The target is an Imm51 family immunity protein from Actinomycetes, or possibly one domain of it. The binding site covers a face of β-strands and the neighboring loops, including the start of the chain.

Target sequence: MAESIQVHRVPRQGYDCTFYCGALGADAAIHHEGHEPNGYFLEGLLRYLDPDLAEAVELDSEAGMFSVFGKRRQMKKVQRLLSPYLHDGDRVTTALRAAEAENFQFDD

The starting design is a helical minibinder of 75 residues: RERLSREEMPARFRELRALLAEAGSALARGGEGVEEILRRVEEIIARLSPEEREDFYAYMGHLYEFILRAYRELQ

Predicted structure:
Amino acid sequence: MAESIQVHRVPRQGYDCTFYCGALGADAAIHHEGHEPNGYFLEGLLRYLDPDLAEAVELDSEAGMFSVFGKRRQMKKVQRLLSPYLHDGDRVTTALRAAEAENFQFDD
Amino acid sequence: RERLSREEMPARFRELRALLAEAGSALARGGEGVEEILRRVEEIIARLSPEEREDFYAYMGHLYEFILRAYRELQ
Repeated sequence: MAESIQVHRVPRQGYDCTFYCGALGADAAIHHEGHEPNGYFLEGLLRYLDPDLAEAVELDSEAGMFSVFGKRRQMKKVQRLLSPYLHDGDRVTTALRAAEAENFQFDD
Repeated sequence: RERLSREEMPARFRELRALLAEAGSALARGGEGVEEILRRVEEIIARLSPEEREDFYAYMGHLYEFILRAYRELQ
């Protein structure tokens, strides 16, 4: 299974950006901070890192899969923003604690 | 002949999307149980009309193909 976020053309519709959850390298750090390392969590991380982008794209995630849809440029940006977090527990921990200090709600 | 709009496709194919997401997650964890999930997916696809199947492949065929490739590489 791919360990990176995938960007695919959806003919006549646009592009999606997907990642199958279940064995993120950051899973333990996400659990330790009180979250489930699923597709909804990654949507929350996107909203924290770039709220304007998150508002502009279509959010289509499941528990087992992060998935968003939109224009190619938007999907490549989502890929660039989230990829550093998937397998880096320290980076995730830093972001989650910064977000908590800001009263950001990942699960909303 | 009639094609679903992109907005209609998530509701129409919700079960298939959930199963494929579950299959991908299972593969990410090493593949235990994925064969039963894919068998269910195949059962549902087999009952689709030709037009529904075309819509399914247009909407999420890339997801299905990716999952099948990952499954074969695990074998």

All structures and outcomes here are computed, and none comes from an experiment. Each variant is compared with the parent, the best design up to that point. Edits always name binder residues.

## Variant 1: A11S

Problem: What does A11S, which adds a hydroxyl in helix 1, do to the starting design?

Solution: Predicted affinity increases, and this variant becomes the parent. Neither alanine nor serine makes a lasting contact with the target. Binder R6 newly packs against target D60, but the contacts leave the serine's role unexplained.

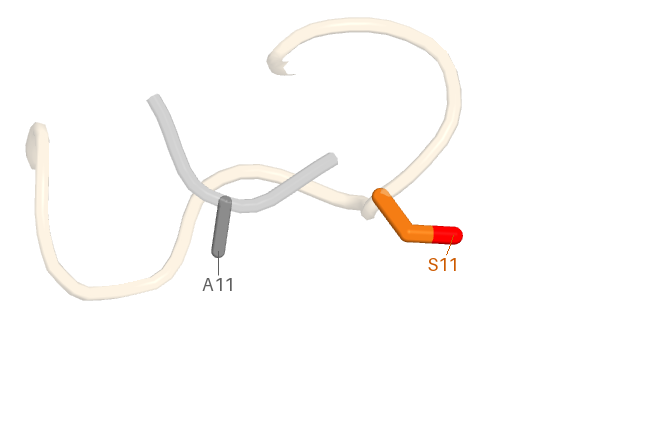
A11S, with the old binder overlaid on the new pose; close-ups show old side chains in gray, new ones in orange and target residues in blue, though none is near enough here. In every panel, a dashed line is a polar contact in that particular model; the text counts only contacts that most of the models share.

## Variant 2: R6L

Problem: Can leucine stand in for arginine in helix 1, as R6L?

Solution: Predicted affinity decreases sharply. In the parent, R6 forms salt bridges with target E58 and D60 and rests against F69. With leucine, the binder has no reliable placement, probably because a short, neutral side chain cannot pair with those acids.

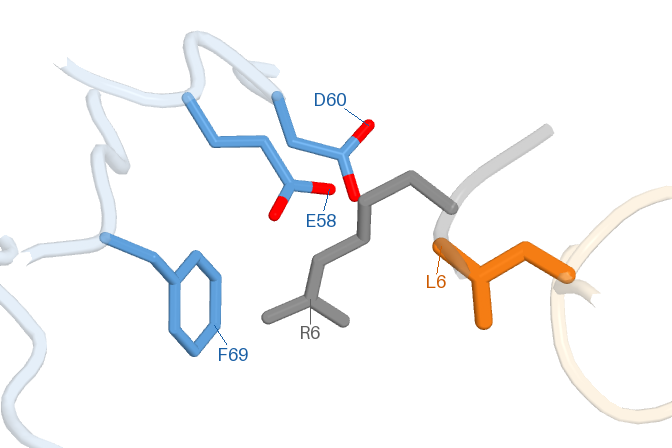
R6L on the parent's pose, with target E58, D60 and F69.

## Variant 3: R3F

Problem: How does R3F, an aromatic ring in the binder's opening loop, fare?

Solution: It decreases predicted affinity. R3 lies against target Q13, whereas phenylalanine only grazes target R12. Binder H62 also loses its packing with target V10, so the ring seems to give up contact for little return.

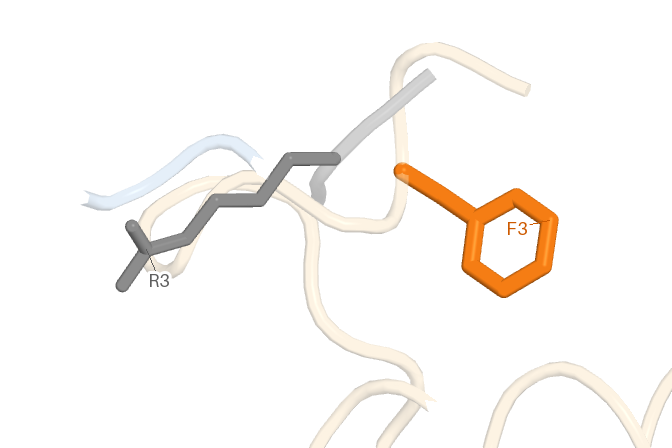
R3F, with the old binder overlaid on the new pose and no target residue near enough to draw.

## Variant 4: R3L, S25R, L27M

Problem: What happens when R3L in the loop joins S25R and L27M in helix 1?

Solution: The result is a large decrease in predicted affinity, with no dependable pose. In the parent, R3 contacts target Q13 and L27 contacts target M1, while S25 hydrogen-bonds to the backbone of target C21 and sits against G64. Arginine may be too big for that spot, but no edit can be singled out.

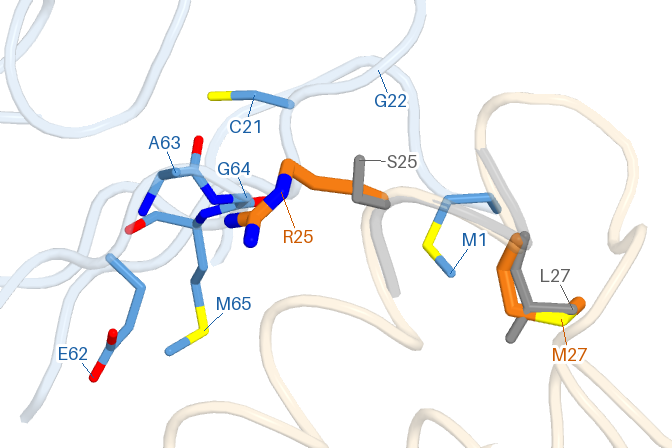
S25R and L27M on the parent's pose, with target residues including M1, C21 and G64.

## Variant 5: R14L, G24N, L27D

Problem: How does helix 1 take R14L, G24N and L27D together?

Solution: Predicted affinity decreases steeply, and the binder's position becomes uncertain. The edits remove R14's salt bridge with target D60, add bulk where G24 skims target M1 and Y20, and put a charge where L27 packs against M1. Any of these could contribute.

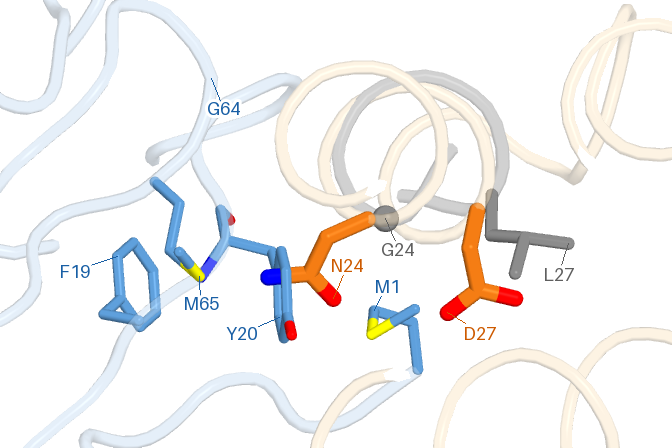
G24N and L27D on the parent's pose, with target residues including M1, Y20 and M65.

## Variant 6: E7P, M9Q, P10R

Problem: What follows from E7P, M9Q and P10R, near the start of helix 1?

Solution: Predicted affinity increases greatly, and all three edits carry forward. None of the old residues holds steady contact with the target. Now R10 forms salt bridges with target E58 and D60, Q9 brushes target Q13, and P7 stays clear.

Binder R6 stops packing against D60 but gains a hydrogen bond to Q13, and binder Y59 gains one to D60. More positive charge at the acidic patch is a plausible cause, although moving the proline may also matter, and the edits are not tested separately.

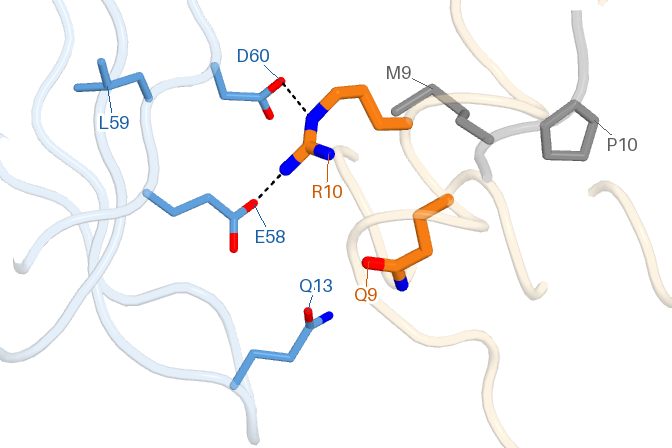
P10R and M9Q, with the old binder overlaid on the new pose, beside target Q13, E58, L59 and D60.

## Variant 7: G24F

Problem: What does G24F, trading glycine for a ring in helix 1, do?

Solution: A steep decrease in predicted affinity follows. G24 lightly touches target M1 and Y20, and the phenylalanine variant finds no convincing pose. The helix probably passes too close to the target here to fit a ring.

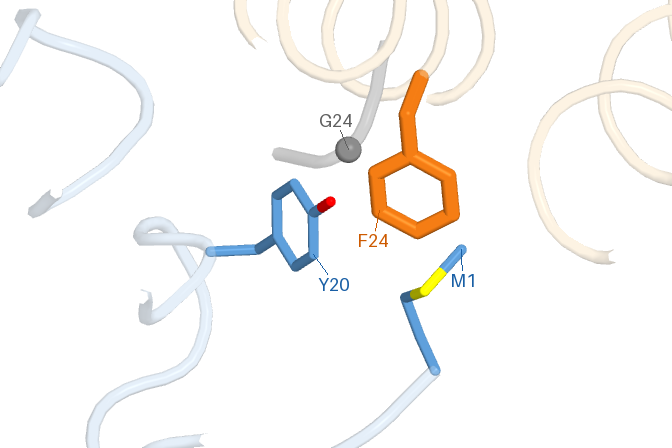
G24F, with target M1 and Y20.

## Variant 8: H62F

Problem: How does H62F, which swaps one ring for another in helix 3, compare?

Solution: Predicted affinity decreases. Both rings pack against target H8, V10 and D16, but only histidine hydrogen-bonds to D16. Phenylalanine has no donor to offer that carboxylate, which likely explains the loss.

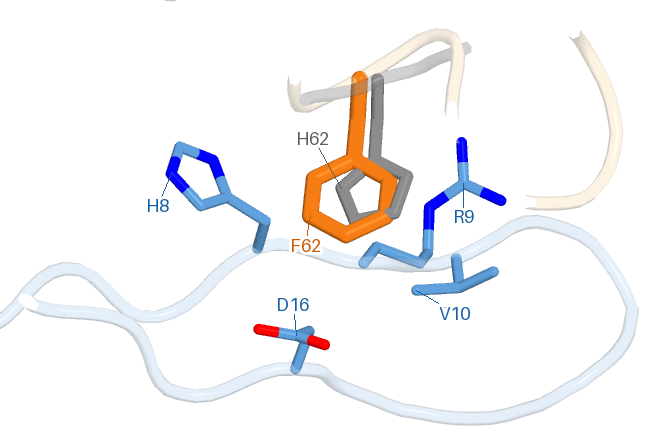
H62F, with target H8, R9, V10 and D16.

## Variant 9: R6F

Problem: Does an aromatic residue suit position 6, as R6F?

Solution: Predicted affinity decreases by a wide margin. Phenylalanine packs against target Q13 and F69 but loses arginine's hydrogen bond to Q13 and its salt bridges with E58 and D60. Binder Y59 also lets go of D60, while binder F66 picks up target A2. Together with R6L, this suggests that hydrophobic packing cannot replace the charge.

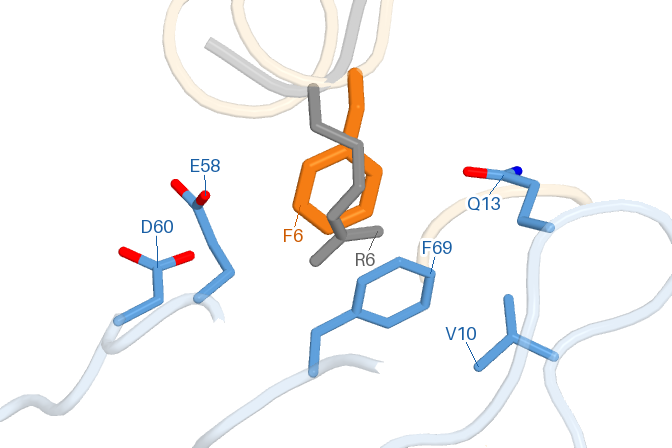
R6F, with target V10, Q13, E58, D60 and F69.

## Variant 10: Q9R, F66M, I67L

Problem: What comes of Q9R in helix 1 with F66M and I67L in helix 3?

Solution: The combination decreases predicted affinity. Binder R9 turns a light touch on target Q13 into a hydrogen bond, L67 keeps isoleucine's packing on target Y20, and binder A21 gains contact with target G64. However, M66 retains only H8 and Y20 of the target residues that F66 covers, losing M1 and Q6. Giving up the broad ring may outweigh the gains, though that edit is not isolated.

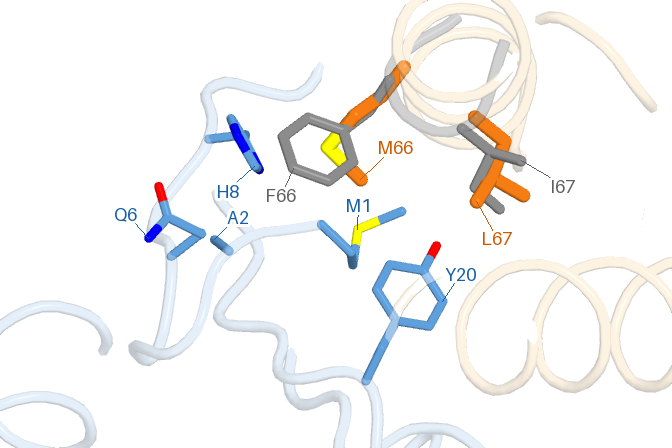
F66M and I67L, with target M1, A2, Q6, H8 and Y20.

## Variant 11: Y59M

Problem: What is the effect of Y59M in helix 3?

Solution: Predicted affinity decreases. Tyrosine hydrogen-bonds to target D60, whereas methionine packs against target V10 and P11 in an altered binding pose. Without a hydroxyl, the side chain may no longer help tie helix 3 to the acidic patch.

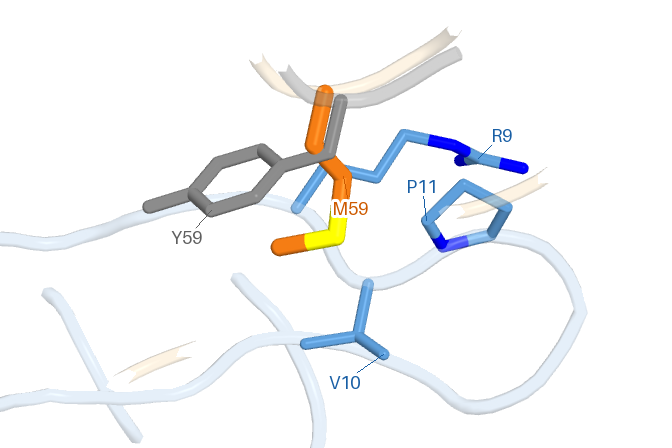
Y59M, with the old binder overlaid on the new pose, beside target R9, V10 and P11.

## Variant 12: R3N

Problem: How does a shorter polar residue in the opening loop, R3N, perform?

Solution: This edit brings a large decrease in predicted affinity. In this parent, R3 hydrogen-bonds to the backbone of target R12. Asparagine makes no stable contact, and the binder docks differently. Shorter reach may matter, but hardly accounts for so big a change.

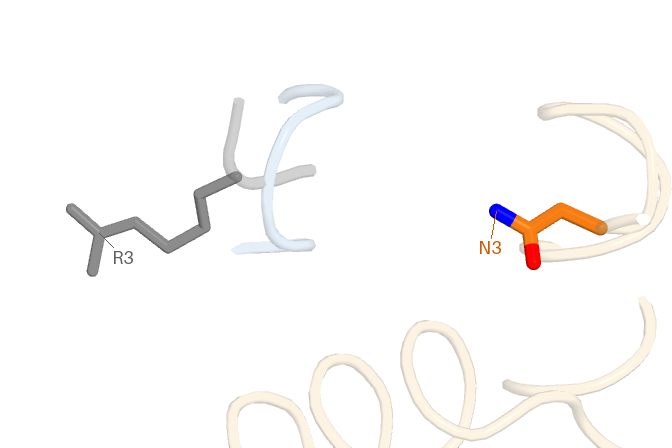
R3N, with the old binder overlaid on the new pose and no target residue near enough to draw.

## Variant 13: Q9Y, R17Y, I67V

Problem: What do Q9Y and R17Y in helix 1 do alongside I67V in helix 3?

Solution: Predicted affinity decreases markedly. Y17 preserves arginine's hydrogen bonds to target S67 and the D60 backbone and adds packing on M65, but cannot form the salt bridge with D60. V67 scarcely reaches target Y20, and Y9, like glutamine, only brushes target Q13.

Binder R6 also loses its bonds to Q13 and E58, and binder A28 leaves target M1. Lost charge and thinner packing could both be responsible.

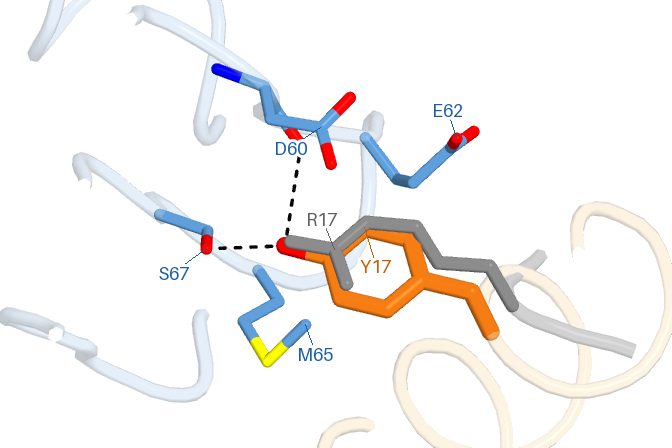
R17Y, with target D60, E62, M65 and S67.

## Variant 14: A21Y

Problem: What happens with a larger side chain in mid-helix 1, A21Y?

Solution: Predicted affinity decreases substantially. Alanine nestles against target E62 and M65, while tyrosine merely grazes target Q6. Binder R17, A28 and Y59 lose their contacts with target S67, M1 and D60, respectively. The ring seems too large for the space, disturbing the wider interface.

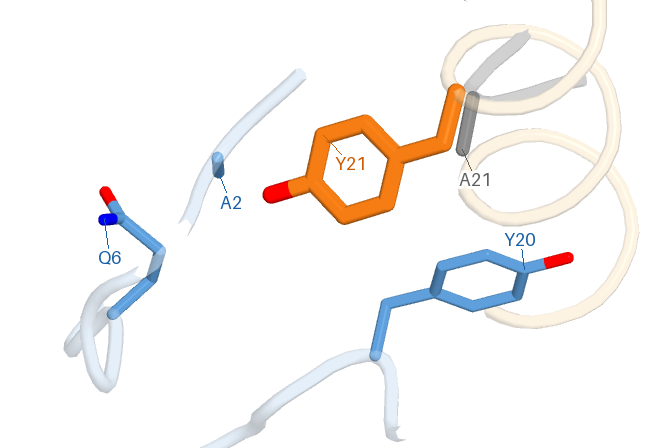
A21Y, with the old binder overlaid on the new pose, beside target A2, Q6 and Y20.

## Variant 15: A70L

Problem: What happens with a larger side chain in late helix 3, A70L?

Solution: Predicted affinity increases, making this the new parent. Alanine hardly reaches target M1, but leucine packs against both M1 and A2. Binder L27 and A28 lose their contact with M1, so the leucine appears to take over as its hydrophobic partner.

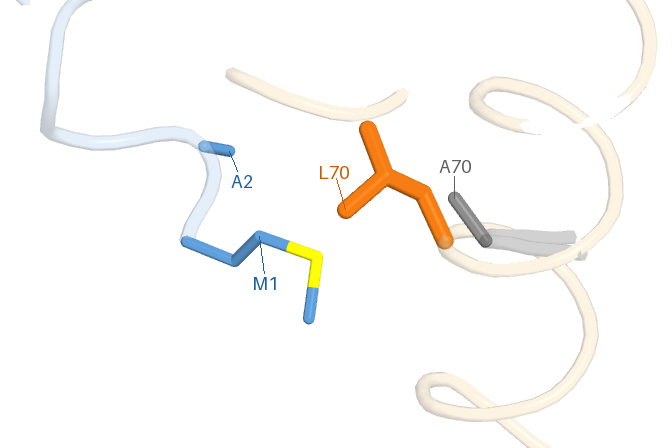
A70L, with target M1 and A2.

## Variant 16: R3E, A18L, E73R

Problem: What is the joint effect of R3E in the loop, A18L in helix 1 and E73R in helix 3?

Solution: Predicted affinity is essentially unchanged, and the parent stays. R3 sits near the like charge of target R12, and E3 forms a salt bridge with it instead. L18 and R73 turn light touches into packing on target E62 and M1, respectively, and binder R14 gains a salt bridge with E62. The contacts do not explain why these additions bring no net gain.

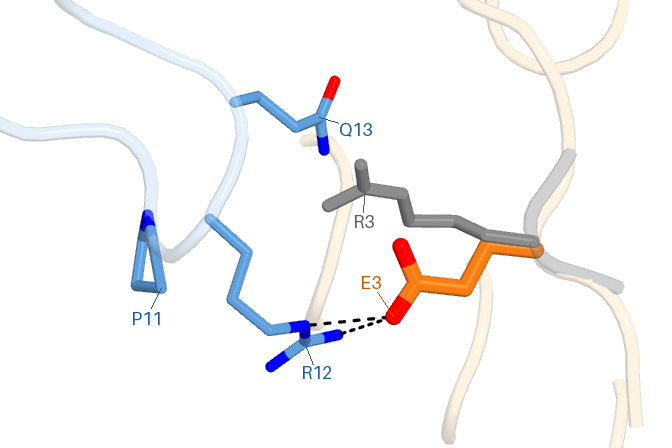
R3E, with target P11, R12 and Q13.

## What this target wants

The best design is variant 15, carrying E7P, M9Q, P10R, A11S and A70L. Its modelled interface is confident, and its predicted affinity is far above that of the starting design.

Final sequence: RERLSRPEQRSRFRELRALLAEAGSALARGGEGVEEILRRVEEIIARLSPEEREDFYAYMGHLYEFILRLYRELQ

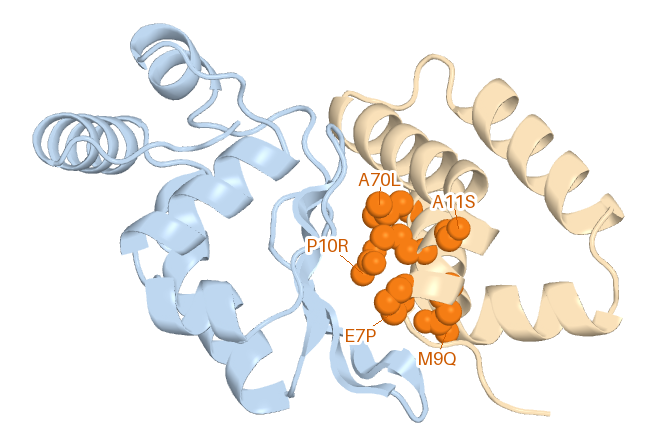
The final complex, with the target in pale blue, the binder in pale orange and side chains changed from the start as orange spheres.

The predictions favor arginines at binder positions 6, 10 and 17, facing the target's acidic E58, D60 and E62, with the clearest evidence at position 6. They also favor side chains that can donate a hydrogen bond: Y59 to target D60 and H62 to target D16.

Along helix 1, the modelled fit prefers small residues at 21 and 24, and possibly serine at 25. On helix 3, it favors hydrophobic bulk, with F66, I67 and L70 covering the area around target M1, A2 and Y20. Serine at 11 is favored for unclear reasons.

The predictions argue against neutralizing the arginines at the acidic patch, removing the donors at 59 and 62, placing phenylalanine or asparagine at 3, and putting aromatic rings at 21 or 24.